The site on the anti-sigma-factor antagonist from Methanofollis posed a mixed chemical problem. Nonpolar side chains lay among charged ones, beside a loop with exposed backbone, so a binder had to cover the greasy surface without stranding polar groups away from water. The binder here was a nanobody. None of these designs was made or assayed, and all structures and outcomes were computed.

Target sequence: MEDQRVAITERPAGDTSVISIVGRLDATSSAAASLALEQSISQGKHAIILDLSDLAYTSSSGLRVFLVALKQMRKAGGEVLIARPTPHVMEVFAIAGFDRIIPIYESVDEALAAAEKA

Starting nanobody: QVQLVESGGGMVQPGGSLRLSCAASGFTSSYLFMSWVRRAPGKGPEWVSSINLLSGNTLYADSVKGRFTISRDNAKNTLYLQMNSLKPEDTALYYCAKAPNLLSPRFKDWGQGTQVTVSS

Co-folded model of the target and the binder:
């Protein structure tokens, strides 16, 4: 039986994709997350919302996945937004400076509204 | 519905101090980031300072760094801007606003602001 460290699901919301990342992003699970985000980015959506409400942990490998996704989306003229980071993940983001460069919202609905106005 | 109400402005001589307050009314507890923005006469909006309300991280525009301090009293749901060593160039209408991160304030849906005037 497989021991899954991360589960990634995607749902469309107009010209935006909402991607839920559940579980843990570490050195062993980050490659799967990177592939899923690359596939979602290739769809040409205006924005991607990362719903992190059930992301319990992220390592430096997980942060790099988010940075790569941000750069790829911005290169394509799009945007990455974060919704509902857990307190632990927000603390990691704050230490790494993500709270300077990525829009972060307390709800998916707020992130969706922001993406539509961009 | 949330309204942000700025207060604490006034007239002060160069070198003086003021403390601005931003009170939220209505259903308020969902903010992650707050910013101070100012608009000087005849100029567009200028970002002044931001705070991450979960981590406490702060960021300041170069023009105010070392003179202004942003802070928040979570118990009173009030945002502050302590302004020291004020200069005539700080004369502006000051607004508080919800922000998506430390560097990208949104320049809409803000209140009436509070006027700061620094002159002899």

Residues were numbered sequentially along each chain, not by an antibody scheme.

## Trial 1: CDR1 and CDR2 leucines

The thing to know about Leu32Phe + Leu54Tyr was that it strengthened the predicted interaction. Phe32 kept the leucine's contacts with target Ile104, Tyr105 and Glu106, reached Pro85 and Met90, and gained a backbone hydrogen bond to Glu106. Tyr54 added target Pro87 to an existing contact with Met90. The rings probably covered this nonpolar patch more fully, though their contributions were not separated. This became the working design.

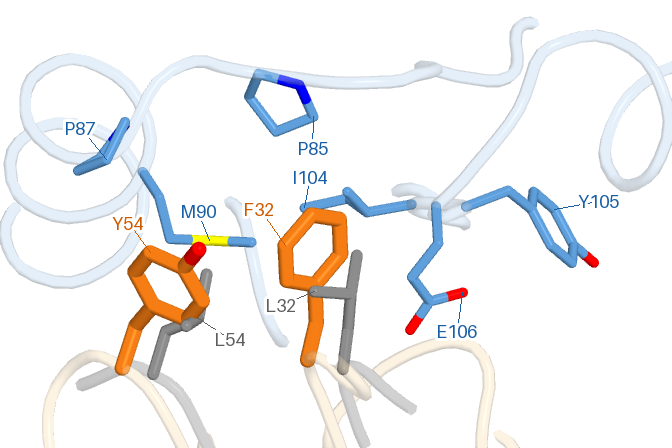
Leu32Phe + Leu54Tyr, with old side chains gray, new ones orange, and target Pro85, Pro87, Met90 and Ile104 to Glu106 blue. Each close-up shows one of several predicted models, with close polar atoms joined by dashes; the text counts only contacts that most of the models share.

## Trial 2: position 33

Scoring Phe33Met suggested far poorer binding. The ring had rested against target Met90, Asp99 and Ile104, and with methionine no reliable binding arrangement emerged. A flexible chain apparently could not replace that flat surface, so Phe33 stayed.

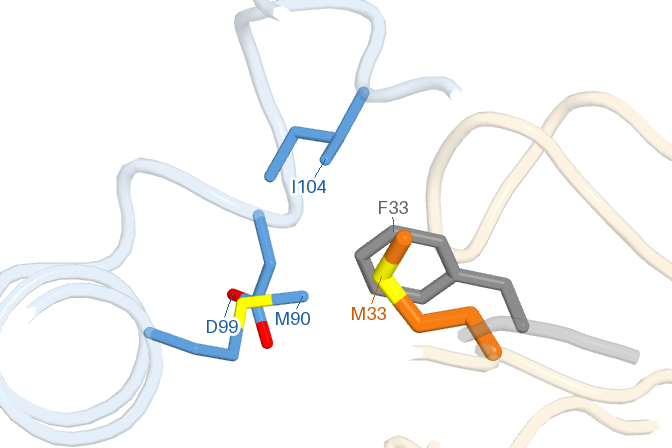
Phe33Met beside target Met90, Asp99 and Ile104.

## Trial 3: position 52

What Asn52Tyr did to predicted binding was weaken it sharply. Asn52 had hydrogen-bonded to target Asp99, whereas the variant could not be placed with confidence. Tyrosine may have been too bulky for that polar contact, and it was dropped.

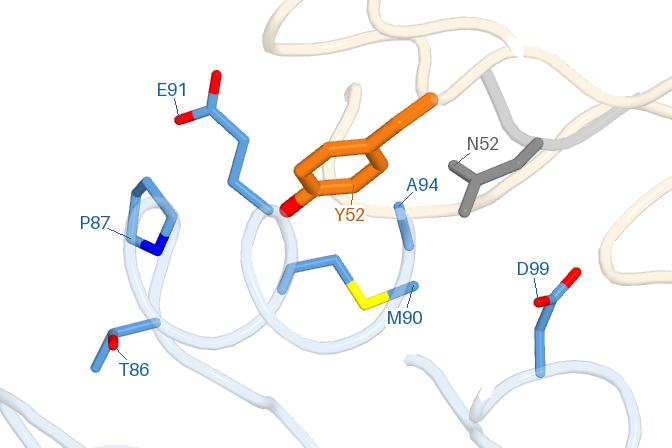
Asn52Tyr near target Met90, Ala94 and Asp99.

## Trial 4: CDR3 neighbors

Pro100Leu + Asn101Ser greatly weakened the modelled interaction. Pro100 had lain against target Pro103 and Tyr105, pairing its backbone with that of Ile104, while binder Asn101 hydrogen-bonded to the backbone of target Ile102. The variant's placement was uncertain, and neither mutation could be blamed alone. Both were discarded.

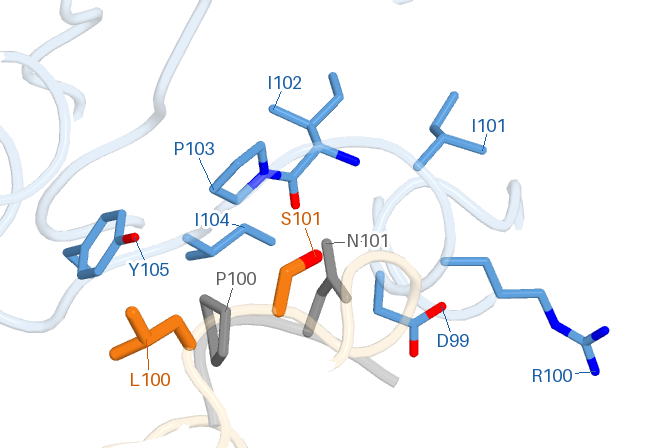
Pro100Leu + Asn101Ser overlaid on the earlier pose, along target Asp99 to Tyr105.

## Trial 5: position 103

Scoring Leu103Gly suggested better binding. The leucine's contact with target Arg100 disappeared, while binder Arg106 gained a salt bridge to target Glu79. Glycine may have freed CDR3 to settle more favorably, and it joined the working design.

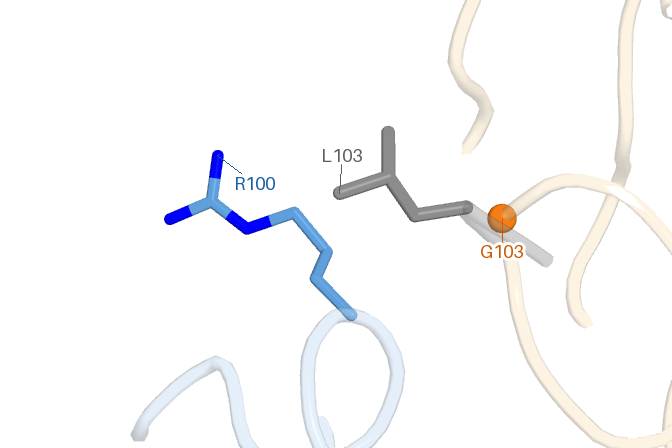
Leu103Gly beside target Arg100.

## Trial 6: three polar residues

What Asn57Val + Asn101Arg + Arg106Leu did to computed binding was weaken it severely. The original residues had made hydrogen bonds to target Ala94, Asp99, Ile102 and Ala114, plus the Glu79 salt bridge. Valine and leucine side chains cannot make such bonds, but no dependable complex emerged to show which loss mattered. None was kept.

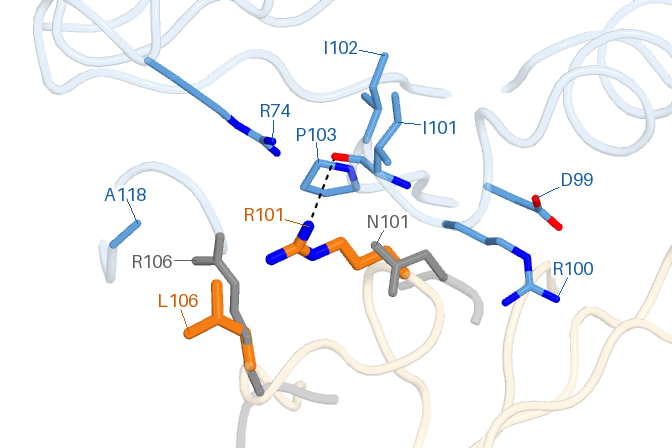
Asn101Arg + Arg106Leu with target Arg74, Asp99 to Pro103, and Ala118.

## Trial 7: positions 101 and 107

The thing to know about Asn101Gly + Phe107Tyr was that it greatly weakened the predicted interaction. Glycine removed the side chain that had met target Ile102, while binder Phe107 had made no lasting target contact. The variant had no convincing pose, leaving the cause unresolved, and was set aside.

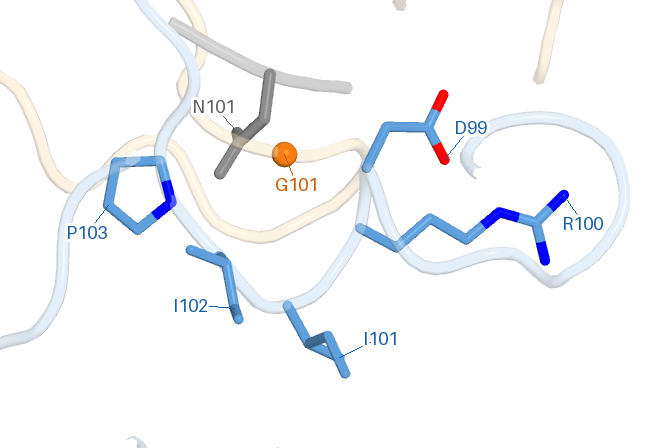
Asn101Gly alongside target Asp99 to Pro103.

## Trial 8: positions 33 and 106

Scoring Phe33Tyr + Arg106Asp suggested much poorer binding, with no trustworthy arrangement of the chains. Tyrosine added a hydroxyl to a ring packed against target Met90 and Ile104, and aspartate reversed the charge facing target Glu79. Either could have been costly, and neither was retained.

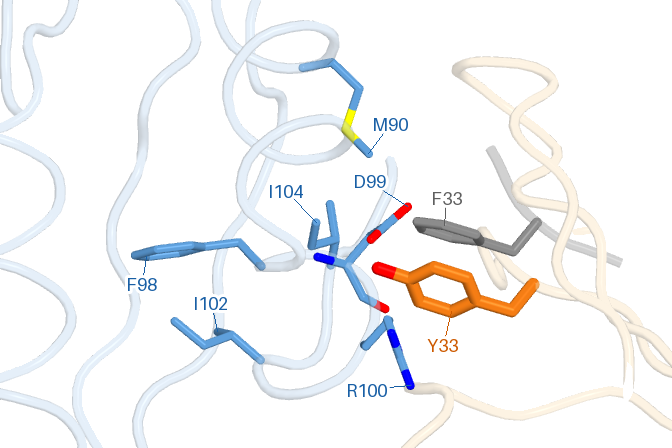
Phe33Tyr among target Met90, Phe98, Asp99 and Ile104.

## Trial 9: position 102

What Leu102Ile did to predicted binding was weaken it. Both isomers paired backbones with target Asp99 and touched Asp99 and Arg100, and binder Arg106 even gained a hydrogen bond to target Tyr105. The contacts did not explain the loss. Leu102 stayed.

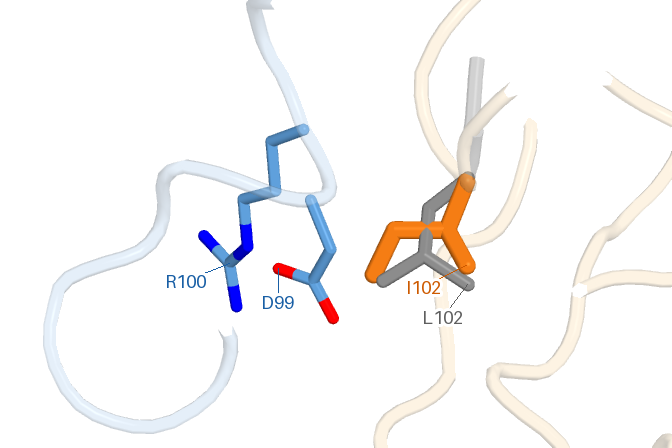
Leu102Ile beside target Asp99 and Arg100.

## Trial 10: positions 32 and 100

Phe32Leu + Pro100Ile weakened the modelled interaction by a wide margin. Leu32 lost target Pro85 and Tyr105, whereas Ile100 preserved the proline's contacts. That pointed toward position 32, although losing proline's rigidity could also have mattered. The working design was unchanged.

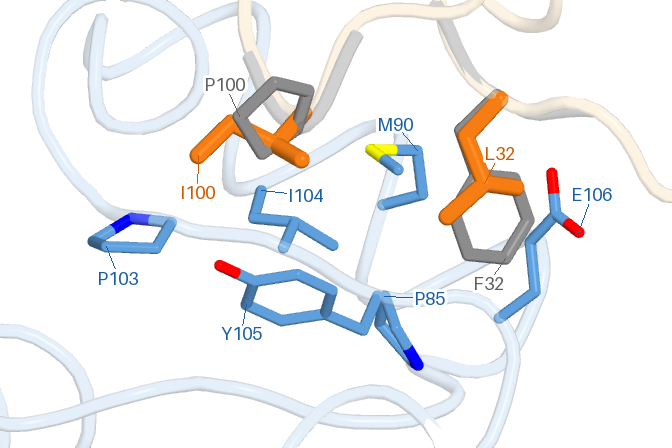
Phe32Leu + Pro100Ile with target Pro85, Met90 and Pro103 to Glu106.

## Trial 11: positions 28, 101 and 108

Scoring Thr28Leu + Asn101Gly + Lys108Thr suggested better binding. Positions 28 and 108 had no persistent target contact before or after. Gly101 gave up target Ile102 and only grazed Asp99, while binder Arg106 gained a hydrogen bond to target Tyr105. That bond had also accompanied a loss in trial 9, so the gain remained unexplained. Asn101 was evidently dispensable here, which cast suspicion on Phe107Tyr in trial 7. All three mutations entered the working design.

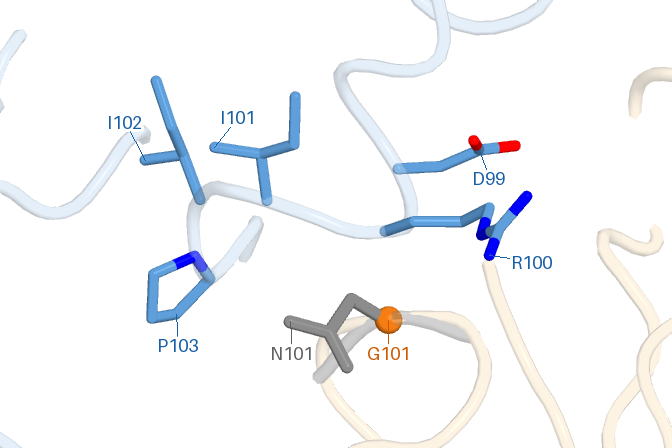
Asn101Gly next to target Asp99 to Pro103.

## Trial 12: position 102 again

What Leu102Ser did to expected binding was weaken it drastically. Leucine had leaned on target Asp99 and Arg100, and the serine variant found no well-defined position. Small, polar serine probably could not cover the carbon portions of those residues. Leu102 was kept.

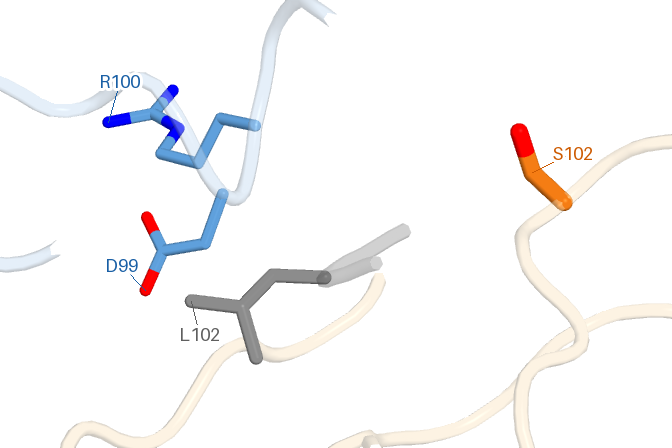
Leu102Ser overlaid on the earlier pose, beside target Asp99 and Arg100.

## Trial 13: positions 52 and 98

The thing to know about Asn52Tyr + Lys98Gly was that it severely weakened the predicted interaction, leaving the complex uncertain. The pair removed the asparagine bonded to target Asp99 and the lysine that formed salt bridges with target Glu106 and Glu110. Asn52Tyr had already done badly alone, so the cost of losing Lys98 was unknown. Both were dropped.

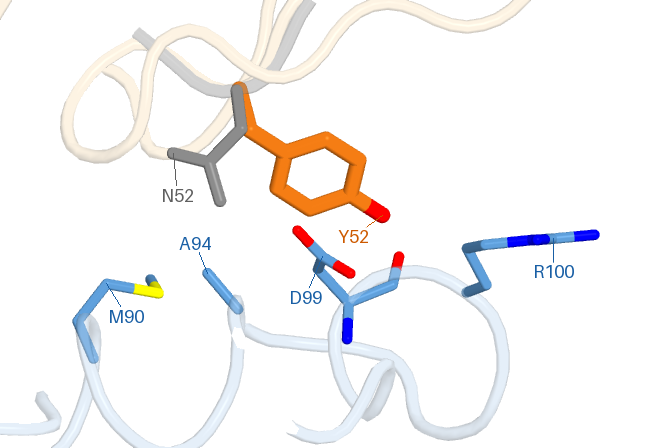
Asn52Tyr overlaid on the earlier pose, near target Met90, Ala94, Asp99 and Arg100.

## Trial 14: three reversions

Scoring Leu28Thr + Tyr54Leu + Gly103Leu suggested poorer binding. Leu54 lost target Pro87 and only brushed Met90, while Leu103 met target Arg100 and Pro103. Binder Arg106 traded its hydrogen bond with target Tyr105 for one with the Ala114 backbone. The result agreed with trials 1 and 5 without isolating any mutation, and the working design stood.

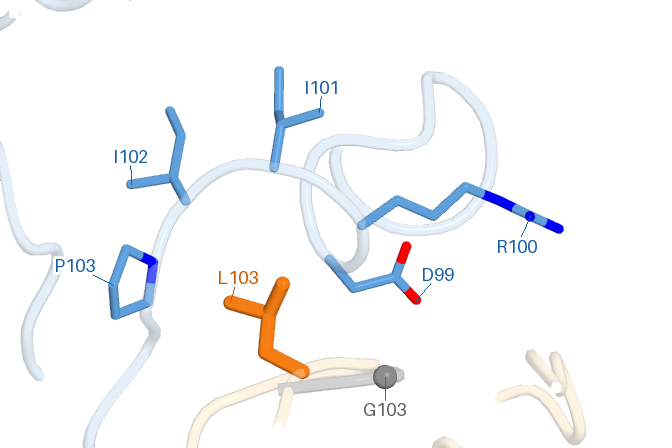
Gly103Leu alongside target Asp99 to Pro103.

## Trial 15: position 32

What Phe32Leu did to computed binding was weaken it greatly. Leucine retained target Met90, Ile104 and Glu106 but again lost Pro85 and Tyr105. This single mutation suggested that the ring's reach mattered, and could have accounted for trial 10. Phe32 stayed.

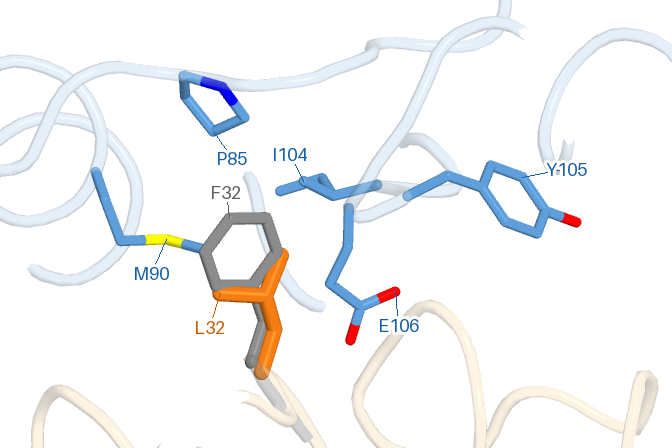
Phe32Leu among target Pro85, Met90, Ile104, Tyr105 and Glu106.

## Trial 16: position 100

Pro100Tyr weakened the predicted interaction. Tyrosine kept the backbone bond to target Ile104 and the contact with Tyr105, and gained a hydrogen bond to Glu110, but lost Pro103. Binder Arg106 lost its bonds to target Glu79 and Tyr105 and approached the positively charged Lys117. Those costs probably outweighed the new bond, and Pro100 was retained.

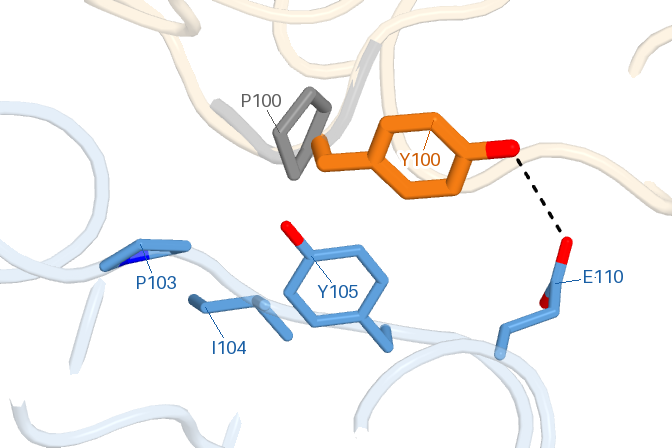
Pro100Tyr with target Pro103, Ile104, Tyr105 and Glu110.

## The final design

The best design came from trial 11 and carried Thr28Leu + Leu32Phe + Leu54Tyr + Asn101Gly + Leu103Gly + Lys108Thr. It was predicted to bind far better than the start, with moderate confidence in its modelled interface.

Final sequence: QVQLVESGGGMVQPGGSLRLSCAASGFLSSYFFMSWVRRAPGKGPEWVSSINLYSGNTLYADSVKGRFTISRDNAKNTLYLQMNSLKPEDTALYYCAKAPGLGSPRFTDWGQGTQVTVSS

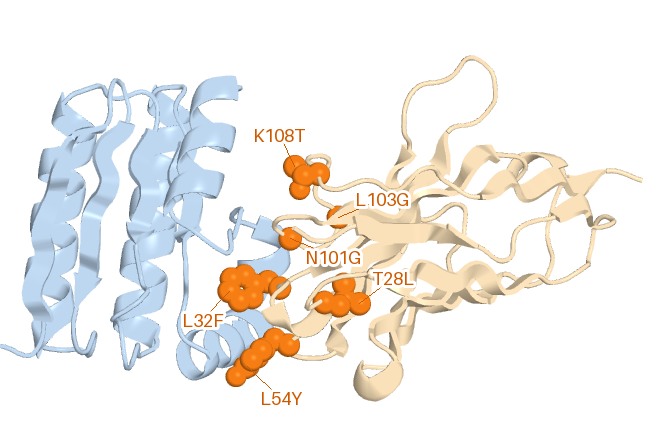
The final complex, with the target pale blue, the binder pale orange, and side chains that differ from the start as orange spheres.

## What the target wanted

The predictions favored aromatic rings over the target's nonpolar patch around Met90 and Ile104. Single mutations supported binder Phe32 and Phe33, while Tyr54 was supported only in combinations. In CDR3, they favored proline at 100 and leucine at 102, which combined packing with backbone hydrogen bonds to target Ile104 and Asp99. Glycine was preferred over leucine at 103 and could be accommodated at 101.

Around this core, the favored design answered the target's acids with binder Asn52 at Asp99, Lys98 at Glu106 and Glu110, and Arg106 at Glu79. Binder Asn57 also bonded to the backbone of target Ala94. Of these polar positions, only 52 was varied alone.

The predictions argued against leucine at 32, methionine at 33, bulky tyrosine at 52 or 100, and serine or even isoleucine at 102. Added contacts were an unreliable guide, since Tyr100 gained a hydrogen bond and fared worse, while Gly103 gave up a contact and fared better.